Researcher: The surface this antibody Fv covers is a helix, the following loop and nearby strands of the MJ1316 RNA cyclic group end recognition domain-containing protein from Thermodesulfobacteriota.

Target: MTPIQDLLNRIQWDPVFSKADFRIGYYDRLEDAIFFVSPKQVLQEKGDHFSVRIIDDEGVSHMVPLHRIKAVYRNGKPIWKRDR

Starting design: VH: EVQLQESGPSLVKPSQTLSLTCSVTGDPDEFDYVSWIRKFPGNKLEYMGYIDDSGNTYYHPSLKSRISITRDTSKNQHYLQLSSVTTEDTATYYCANGSQEYWGEGTLVTVSA VL: DIVLTQSPATLSVTPGDSVSLSCRASQSVEQRFHWYQQKSHESPRLLIKYATTRESGIPSRFSGSGSGTDFTLSINSVETEDFGMYFCQQMSEDSITFGGGTKLEIK

Structure prediction before any mutation:
Amino acid sequence: MTPIQDLLNRIQWDPVFSKADFRIGYYDRLEDAIFFVSPKQVLQEKGDHFSVRIIDDEGVSHMVPLHRIKAVYRNGKPIWKRDR
Amino acid sequence: EVQLQESGPSLVKPSQTLSLTCSVTGDPDEFDYVSWIRKFPGNKLEYMGYIDDSGNTYYHPSLKSRISITRDTSKNQHYLQLSSVTTEDTATYYCANGSQEYWGEGTLVTVSA
Amino acid sequence: DIVLTQSPATLSVTPGDSVSLSCRASQSVEQRFHWYQQKSHESPRLLIKYATTRESGIPSRFSGSGSGTDFTLSINSVETEDFGMYFCQQMSEDSITFGGGTKLEIK
Repeated sequence: MTPIQDLLNRIQWDPVFSKADFRIGYYDRLEDAIFFVSPKQVLQEKGDHFSVRIIDDEGVSHMVPLHRIKAVYRNGKPIWKRDR
Repeated sequence: EVQLQESGPSLVKPSQTLSLTCSVTGDPDEFDYVSWIRKFPGNKLEYMGYIDDSGNTYYHPSLKSRISITRDTSKNQHYLQLSSVTTEDTATYYCANGSQEYWGEGTLVTVSA
Repeated sequence: DIVLTQSPATLSVTPGDSVSLSCRASQSVEQRFHWYQQKSHESPRLLIKYATTRESGIPSRFSGSGSGTDFTLSINSVETEDFGMYFCQQMSEDSITFGGGTKLEIK
């Protein structure tokens, strides 16, 4: 299990840590770019330990493997980054 | 990796103020917070409170009139003050990080005349 | 305040037995729920975070399940180093409480 799943769980369930504005960056292979979403757009499905569902700003659902999450910002500061 | 260590007196007289320091070393996350927890004789745990990275505090309602949790970010130290202690405040006092994966060793404080 | 009720208070087992420890919350805490072990003369040790996620370094014989109000810690094939106290904790926005503990002891 990667540290990113622990961070996503903390963003969702820690009542102190979660009191902030987060930006979660994922890589989209078709667009060859990193897109950022807020925690409300990231859905963890019960029993799925390898991917998340991301609802983009246009309402489109993507199943995104955890390894494609590349960066997380908290109140504008980077708090997590995956080496390429 | 984070290390926490409690320090302060091991014996305090009734009606005095208990003052403890938590020193945080290693590589602490700047957004993490610090919790204070105590363990009574008889193996009961009580969550006393926290102070977060913005200086906001939470206190257990039973302690709210007597407890103060503060910090000095330049020293990576956090402080617990508990006023008007009685023998019922005898406990092992711990500090822990916000996710509580790292705990101090704990310090036994005995309140006795 | 949200009350956590652990059962049983004491569980006497032989090494190799499999056991389950229960914790019930007085109202839903969703997954804001954790399990700790504390052996004699040691600090508490986080076992399971957010109800089901095993902390790094915790043996795979430990597992957590549940959501909402009913939570279970399972230990498959208890080893001698597992004896001690087990506590549940919930960490909701305005209430942070521990359960009363379950003592796991050798039969």

Modeller: All structures and binding changes here are computed, not measured. Numbering is sequential along each chain. The heavy chain covers target Asp14, Val16 and a basic patch of Arg10, Arg74 and Lys77, while the light chain gathers around target Trp13.

Researcher: Heavy-chain Asp52Tyr + light-chain Arg32Tyr + Thr53Asn + Glu93Ser replaces contacts with target Val16, Trp13, Asp6/Asn9 (faint) and Lys19, respectively. Does the variant lose affinity?

Modeller: Yes, predicted affinity falls sharply. No reliable pose emerges; two new rings may crowd the interface.

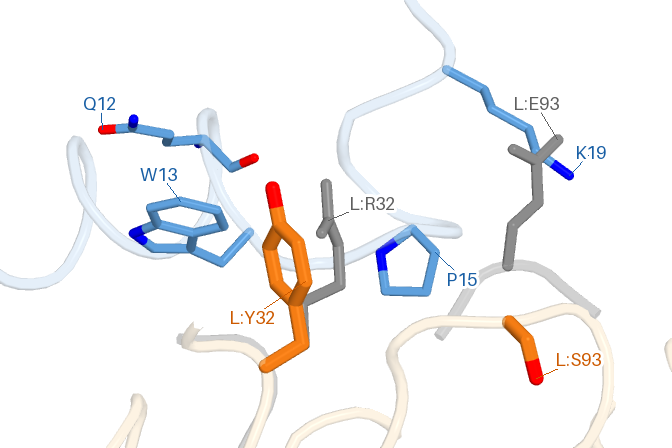
Light-chain Arg32Tyr + Glu93Ser, overlaid on the parent's pose near target Trp13 and Lys19, with old side chains gray, new ones orange and target residues blue. In every panel, a dashed line is a polar contact in that particular model; the description keeps to bonds found in a majority of the models.

Researcher: Heavy-chain Tyr33 hydrogen-bonds to target Asp14 and packs against Val16; heavy-chain Ser99 grazes target Arg10. Does Tyr33Asp + Ser99Asp leave binding unchanged?

Modeller: No, predicted binding goes far down. The pose is uncertain, but carboxylates replacing a ring and a hydroxyl could repel target Asp14.

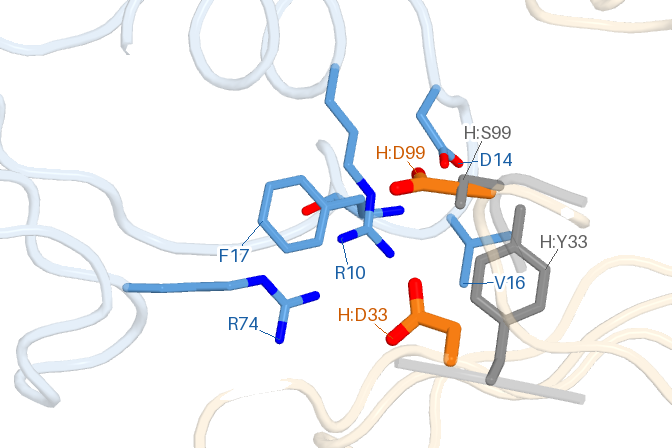
Heavy-chain Tyr33Asp + Ser99Asp near target Arg10, Asp14 and Val16.

Researcher: Heavy-chain Phe31Val + Asp52Glu alters a ring lying against target Phe17, Arg74, Lys77 and Ile79, plus the Val16 contact. Stronger or weaker?

Modeller: Predicted to be much weaker, with no dependable pose. Valine probably cannot span the ring's patch.

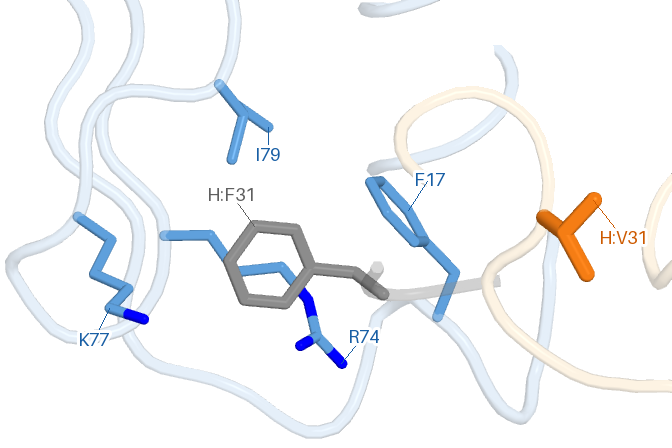
Heavy-chain Phe31Val, overlaid on the parent's pose near target Phe17, Arg74 and Ile79.

Researcher: Light-chain Thr53 brushes target Asp6 and Asn9, and light-chain Ser92 brushes Pro15. True or false: Thr53Ser + Ser92Thr would favor binding.

Modeller: True, as predicted, and this becomes the parent. The serine brushes only target Asn9, the threonine still Pro15. Both keep their hydroxyls, and these faint contacts don't explain the gain.

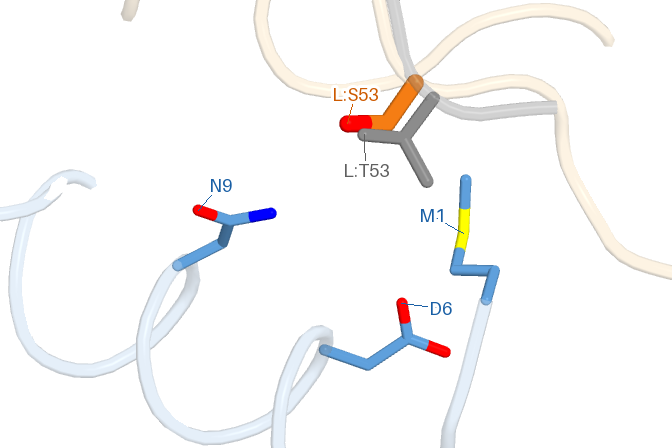
Light-chain Thr53Ser near target Asp6 and Asn9.

Researcher: Heavy-chain Ser99Leu + light-chain Ile96Tyr enlarges the serine near target Arg10 and an isoleucine without steady contact. Is affinity lost?

Modeller: Yes, a loss is predicted. The leucine skims target Arg10 and Asp14. The tyrosine packs against target Pro15, but light-chain Met91 loses that contact, so one may simply displace the other.

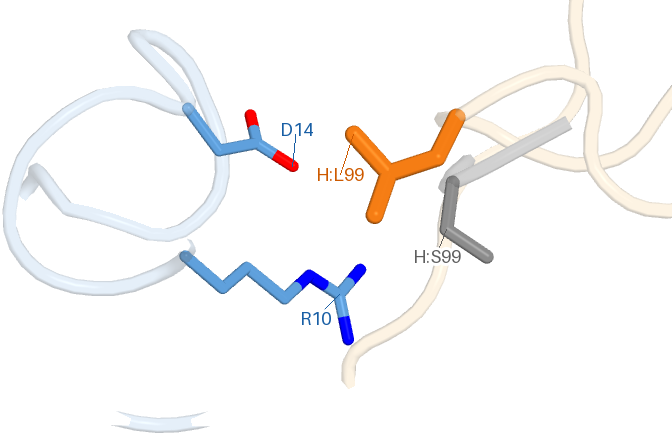
Heavy-chain Ser99Leu near target Arg10 and Asp14.

Researcher: Does heavy-chain Ser99Leu + light-chain Met91Phe, changing that serine and the methionine against target Pro15, leave binding unchanged?

Modeller: No, computed binding goes down. Leucine rests against target Arg10 and phenylalanine against Pro15; these contacts leave the decline unexplained.

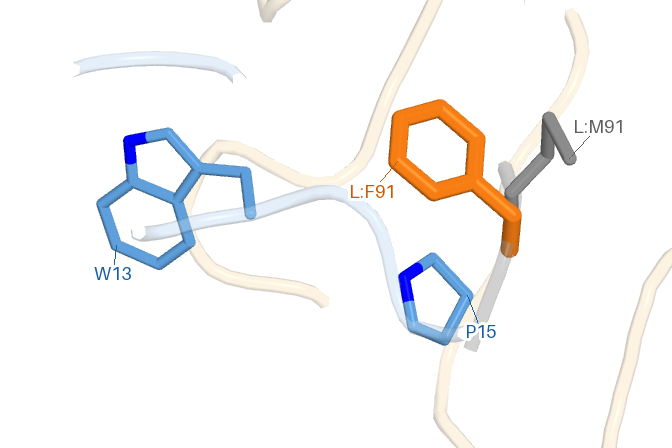
Light-chain Met91Phe near target Trp13 and Pro15.

Researcher: Heavy-chain Asp53Tyr + light-chain Ser53Thr + Met91Leu + Thr92Tyr alters a salt bridge to target Arg74, a faint Asn9 contact and two Pro15 neighbours. Does binding strengthen or weaken?

Modeller: It is predicted to weaken greatly, leaving the pose unresolved. Losing the charge pair while adding bulk may contribute.

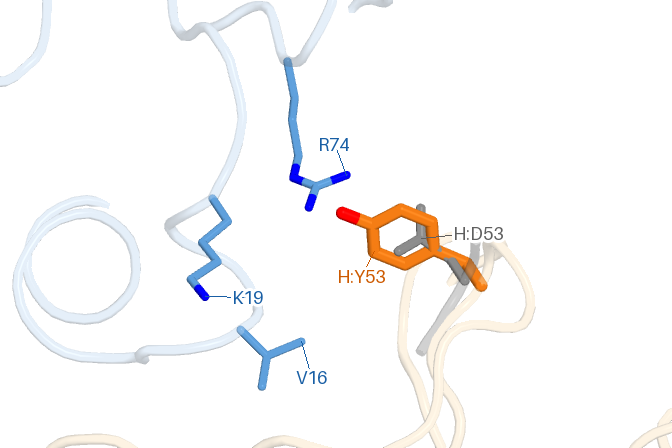
Heavy-chain Asp53Tyr, overlaid on the parent's pose near target Arg74.

Researcher: True or false: heavy-chain Tyr50Phe + Asp52Leu + Asp53Glu + light-chain Ser53Thr would favor binding. The first two meet target Val16, the others Arg74 and, faintly, Asn9.

Modeller: False; it is expected to disfavor binding strongly. No pose is trustworthy, and even conservative swaps may disturb the fit when combined.

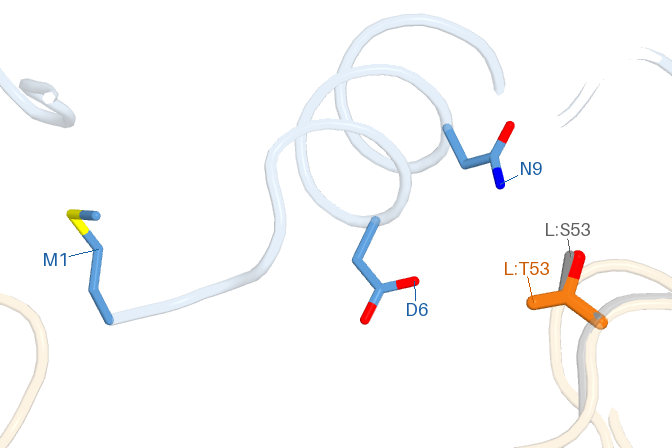
Light-chain Ser53Thr near target Asp6 and Asn9.

Researcher: Next is heavy-chain Phe31Asp + Gln100Met + light-chain Arg32Lys + Thr92Ser. The phenylalanine covers target Arg74, Lys77 and Ile79, the glutamine nothing steadily; the arginine meets Trp13 and the threonine grazes Pro15. Does affinity drop?

Modeller: Yes, it is predicted to drop. The aspartate forms a salt bridge with target Arg74 but misses Lys77 and Ile79, while the other contacts stay similar. A charge pair may not repay the lost packing.

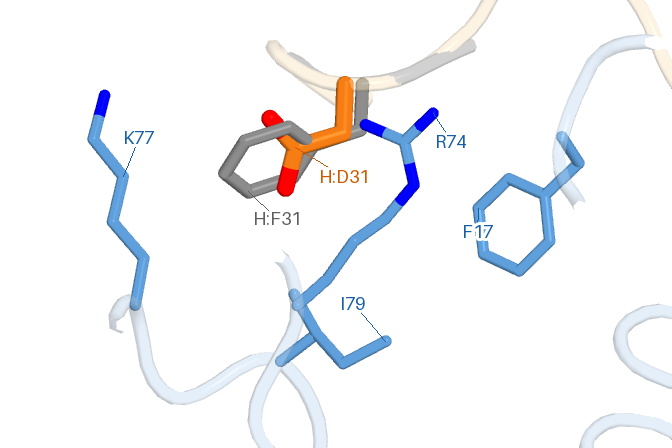
Heavy-chain Phe31Asp near target Arg74, Lys77 and Ile79.

Researcher: Heavy-chain Glu30Ala + Phe31Ile + Asp32Phe + Ser99Lys replaces salt bridges to target Lys77 and Arg10, that same ring and the serine near Arg10. Is binding unchanged?

Modeller: No, predicted binding plunges, with no credible pose. Removing two acids and adding lysine probably suits this basic patch poorly.

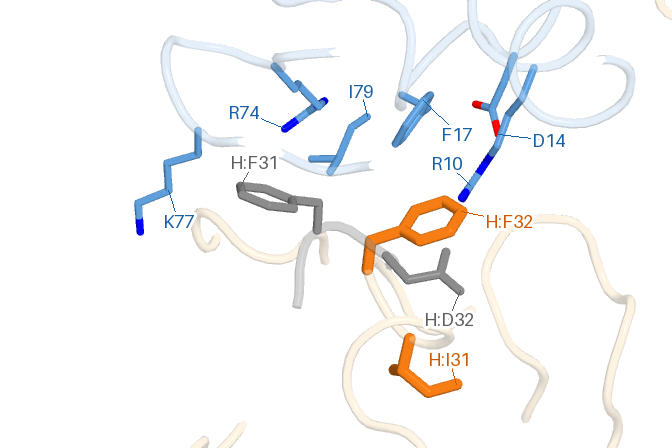
Heavy-chain Asp32Phe + Phe31Ile, overlaid on the parent's pose near target Arg10, Arg74 and Ile79.

Researcher: Does heavy-chain Tyr50Glu + light-chain Tyr50Thr + Met91Arg + Thr92Asn strengthen or weaken binding? The first tyrosine covers target Val16, the second Asn9, Arg10 and Trp13; the others border Pro15.

Modeller: It is predicted to weaken it severely. Placement is uncertain, but two rings disappear and charges likely face nonpolar side chains.

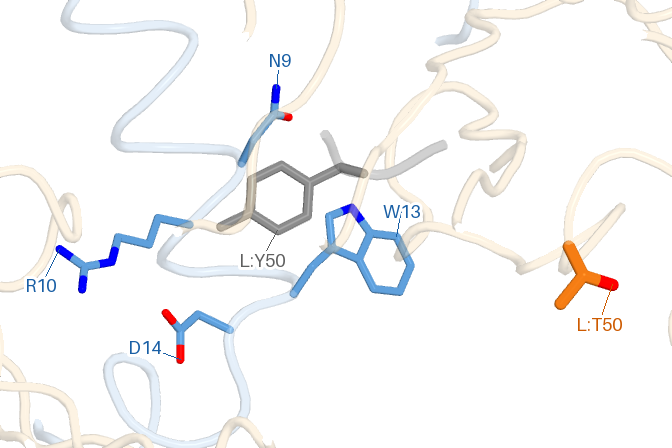
Light-chain Tyr50Thr, overlaid on the parent's pose near target Asn9, Arg10 and Trp13.

Researcher: Heavy-chain Tyr33Arg + Tyr50Lys replaces both rings on target Val16, one also bonded to Asp14. True or false: this favors binding.

Modeller: False; modelled binding is far poorer, without a settled pose. Arginine might pair with target Asp14, but flexible cations probably cover Val16 badly.

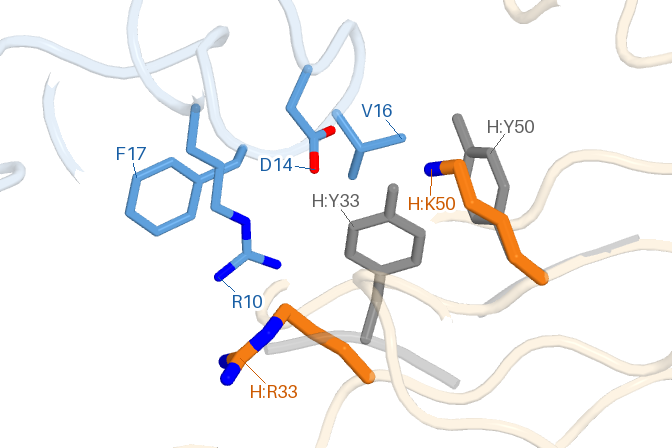
Heavy-chain Tyr33Arg + Tyr50Lys, overlaid on the parent's pose near target Asp14 and Val16.

Researcher: Consider heavy-chain Asp32Glu + Gly98Val + light-chain Ser53Thr + Met91Tyr. The aspartate pairs with target Arg10, the glycine skims Arg10 and Asp14, the serine skims Asn9, and the methionine meets Pro15. Is affinity lost?

Modeller: Yes, a large loss is predicted. The pose is doubtful; there may be little room where the glycine sits.

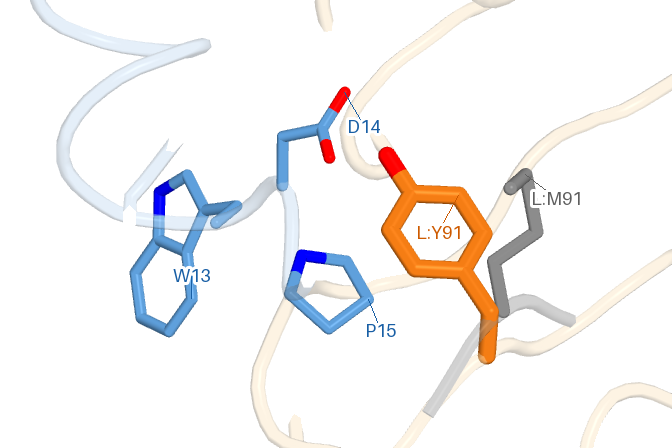
Light-chain Met91Tyr near target Trp13 and Pro15.

Researcher: Heavy-chain Asp29 has no steady contact, while light-chain Glu93 now forms a salt bridge with target Lys19. Does Asp29Ser + Glu93Gln leave binding unchanged?

Modeller: Yes, predicted binding stays about the same, and the parent stands. Serine makes no steady contact; glutamine packs against target Lys19 without the bridge. Heavy-chain Glu30, Phe31 and Asp52 also lose target Lys77, Ile79 and Val16, respectively, so those contacts may be individually dispensable.

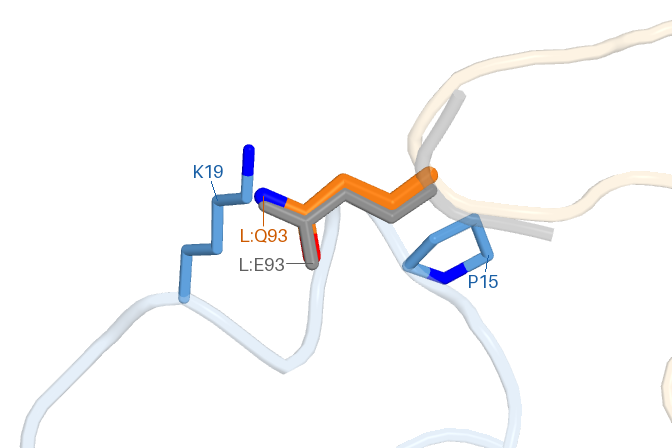
Light-chain Glu93Gln near target Pro15 and Lys19.

Researcher: Heavy-chain Tyr33Asn + Asp53Ala + Ser99Arg + light-chain Thr92Ala alters the ring on target Asp14 and Val16, the Arg74 bridge, and faint Arg10 and Pro15 contacts. Stronger or weaker?

Modeller: Predicted to be far weaker, with no convincing pose. Asparagine offers less packing surface, and the arginine may repel target Arg10.

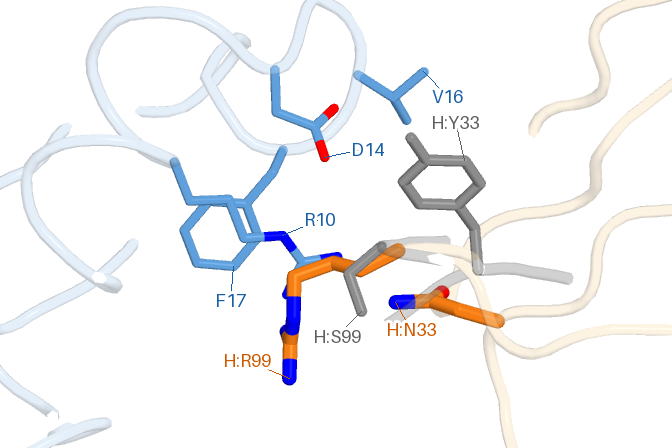
Heavy-chain Tyr33Asn + Ser99Arg, overlaid on the parent's pose near target Arg10, Asp14 and Val16.

Researcher: True or false: heavy-chain Phe31Lys + Tyr50Phe + Gly98Ser + light-chain Thr92Arg would favor binding. The rings cover target Arg74/Lys77/Ile79 and Val16; the others graze Arg10/Asp14 and Pro15.

Modeller: False; predicted binding suffers heavily. No firm pose results, though lysine would plausibly be repelled by target Arg74 and Lys77.

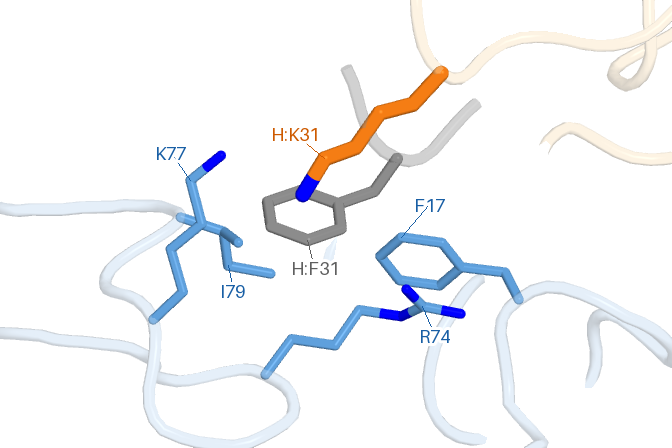
Heavy-chain Phe31Lys near target Arg74, Lys77 and Ile79.

Researcher: In heavy-chain Val34Trp + Ser99Leu + light-chain Met91Phe + Ile96Tyr, the valine and isoleucine lack steady contacts, the serine grazes target Arg10 and the methionine meets Pro15. Does this variant lose affinity?

Modeller: No, it gains greatly in predicted affinity and becomes the parent. Leucine packs against target Asp14, phenylalanine against Trp13 and tyrosine against Pro15. Heavy-chain Asp29 gains a salt bridge to target Arg10, while heavy-chain Asp52 and Asp53 and light-chain Tyr50 lose target Val16, Arg74 and Arg10, respectively.

The tryptophan makes no steady target contact but might reposition the loops. Alternatively, the two light-chain rings may need each other, since each fared worse when paired only with the leucine. No trial separates these explanations.

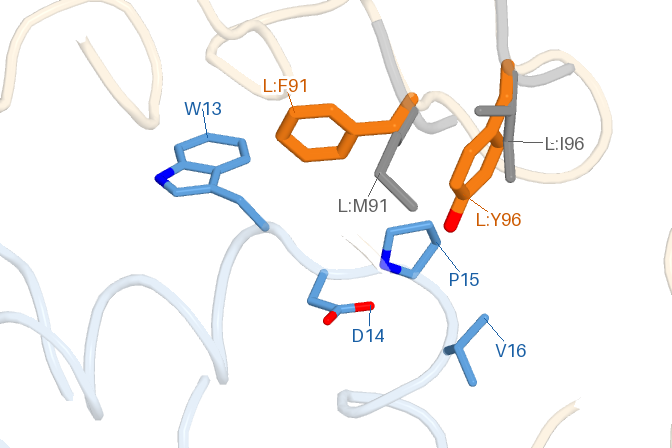
Light-chain Met91Phe + Ile96Tyr near target Trp13 and Pro15.

Researcher: Which design is best overall?

Modeller: That one, which retains light-chain Thr53Ser + Ser92Thr. It has a confidently modelled interface and far better predicted binding than the start.

Final design: VH: EVQLQESGPSLVKPSQTLSLTCSVTGDPDEFDYWSWIRKFPGNKLEYMGYIDDSGNTYYHPSLKSRISITRDTSKNQHYLQLSSVTTEDTATYYCANGLQEYWGEGTLVTVSA VL: DIVLTQSPATLSVTPGDSVSLSCRASQSVEQRFHWYQQKSHESPRLLIKYATSRESGIPSRFSGSGSGTDFTLSINSVETEDFGMYFCQQFTEDSYTFGGGTKLEIK

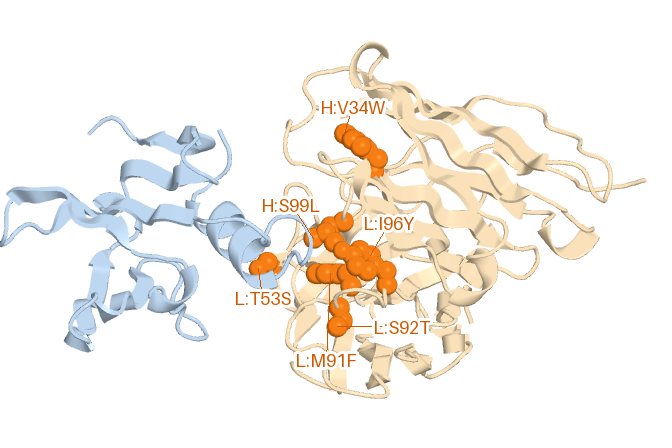
The whole final complex, with the target pale blue, the binder pale orange and side chains differing from the start as orange spheres.

Researcher: What does this target want from a binder?

Modeller: The predictions favor aromatic packing, with acids facing the surrounding basic residues. Heavy-chain Phe31 covers target Phe17, Arg74 and Ile79; heavy-chain Tyr33 and Tyr50 cover target Val16, the former also hydrogen-bonding to Asp14. Light-chain Arg32, Tyr50 and Phe91 surround target Trp13, and light-chain Tyr96 meets target Pro15. Those last two rings are favored together with heavy-chain Trp34 and Leu99.

Heavy-chain Asp29 and Glu30 and light-chain Glu93 pair with target Arg10, Lys77 and Lys19, while light-chain Lys49 pairs with target Asp6, though some bridges appear expendable. The predictions discourage trading the rings for small or charged side chains, placing cations against the basic patch, or enlarging heavy-chain Gly98, although each warning rests on combined changes.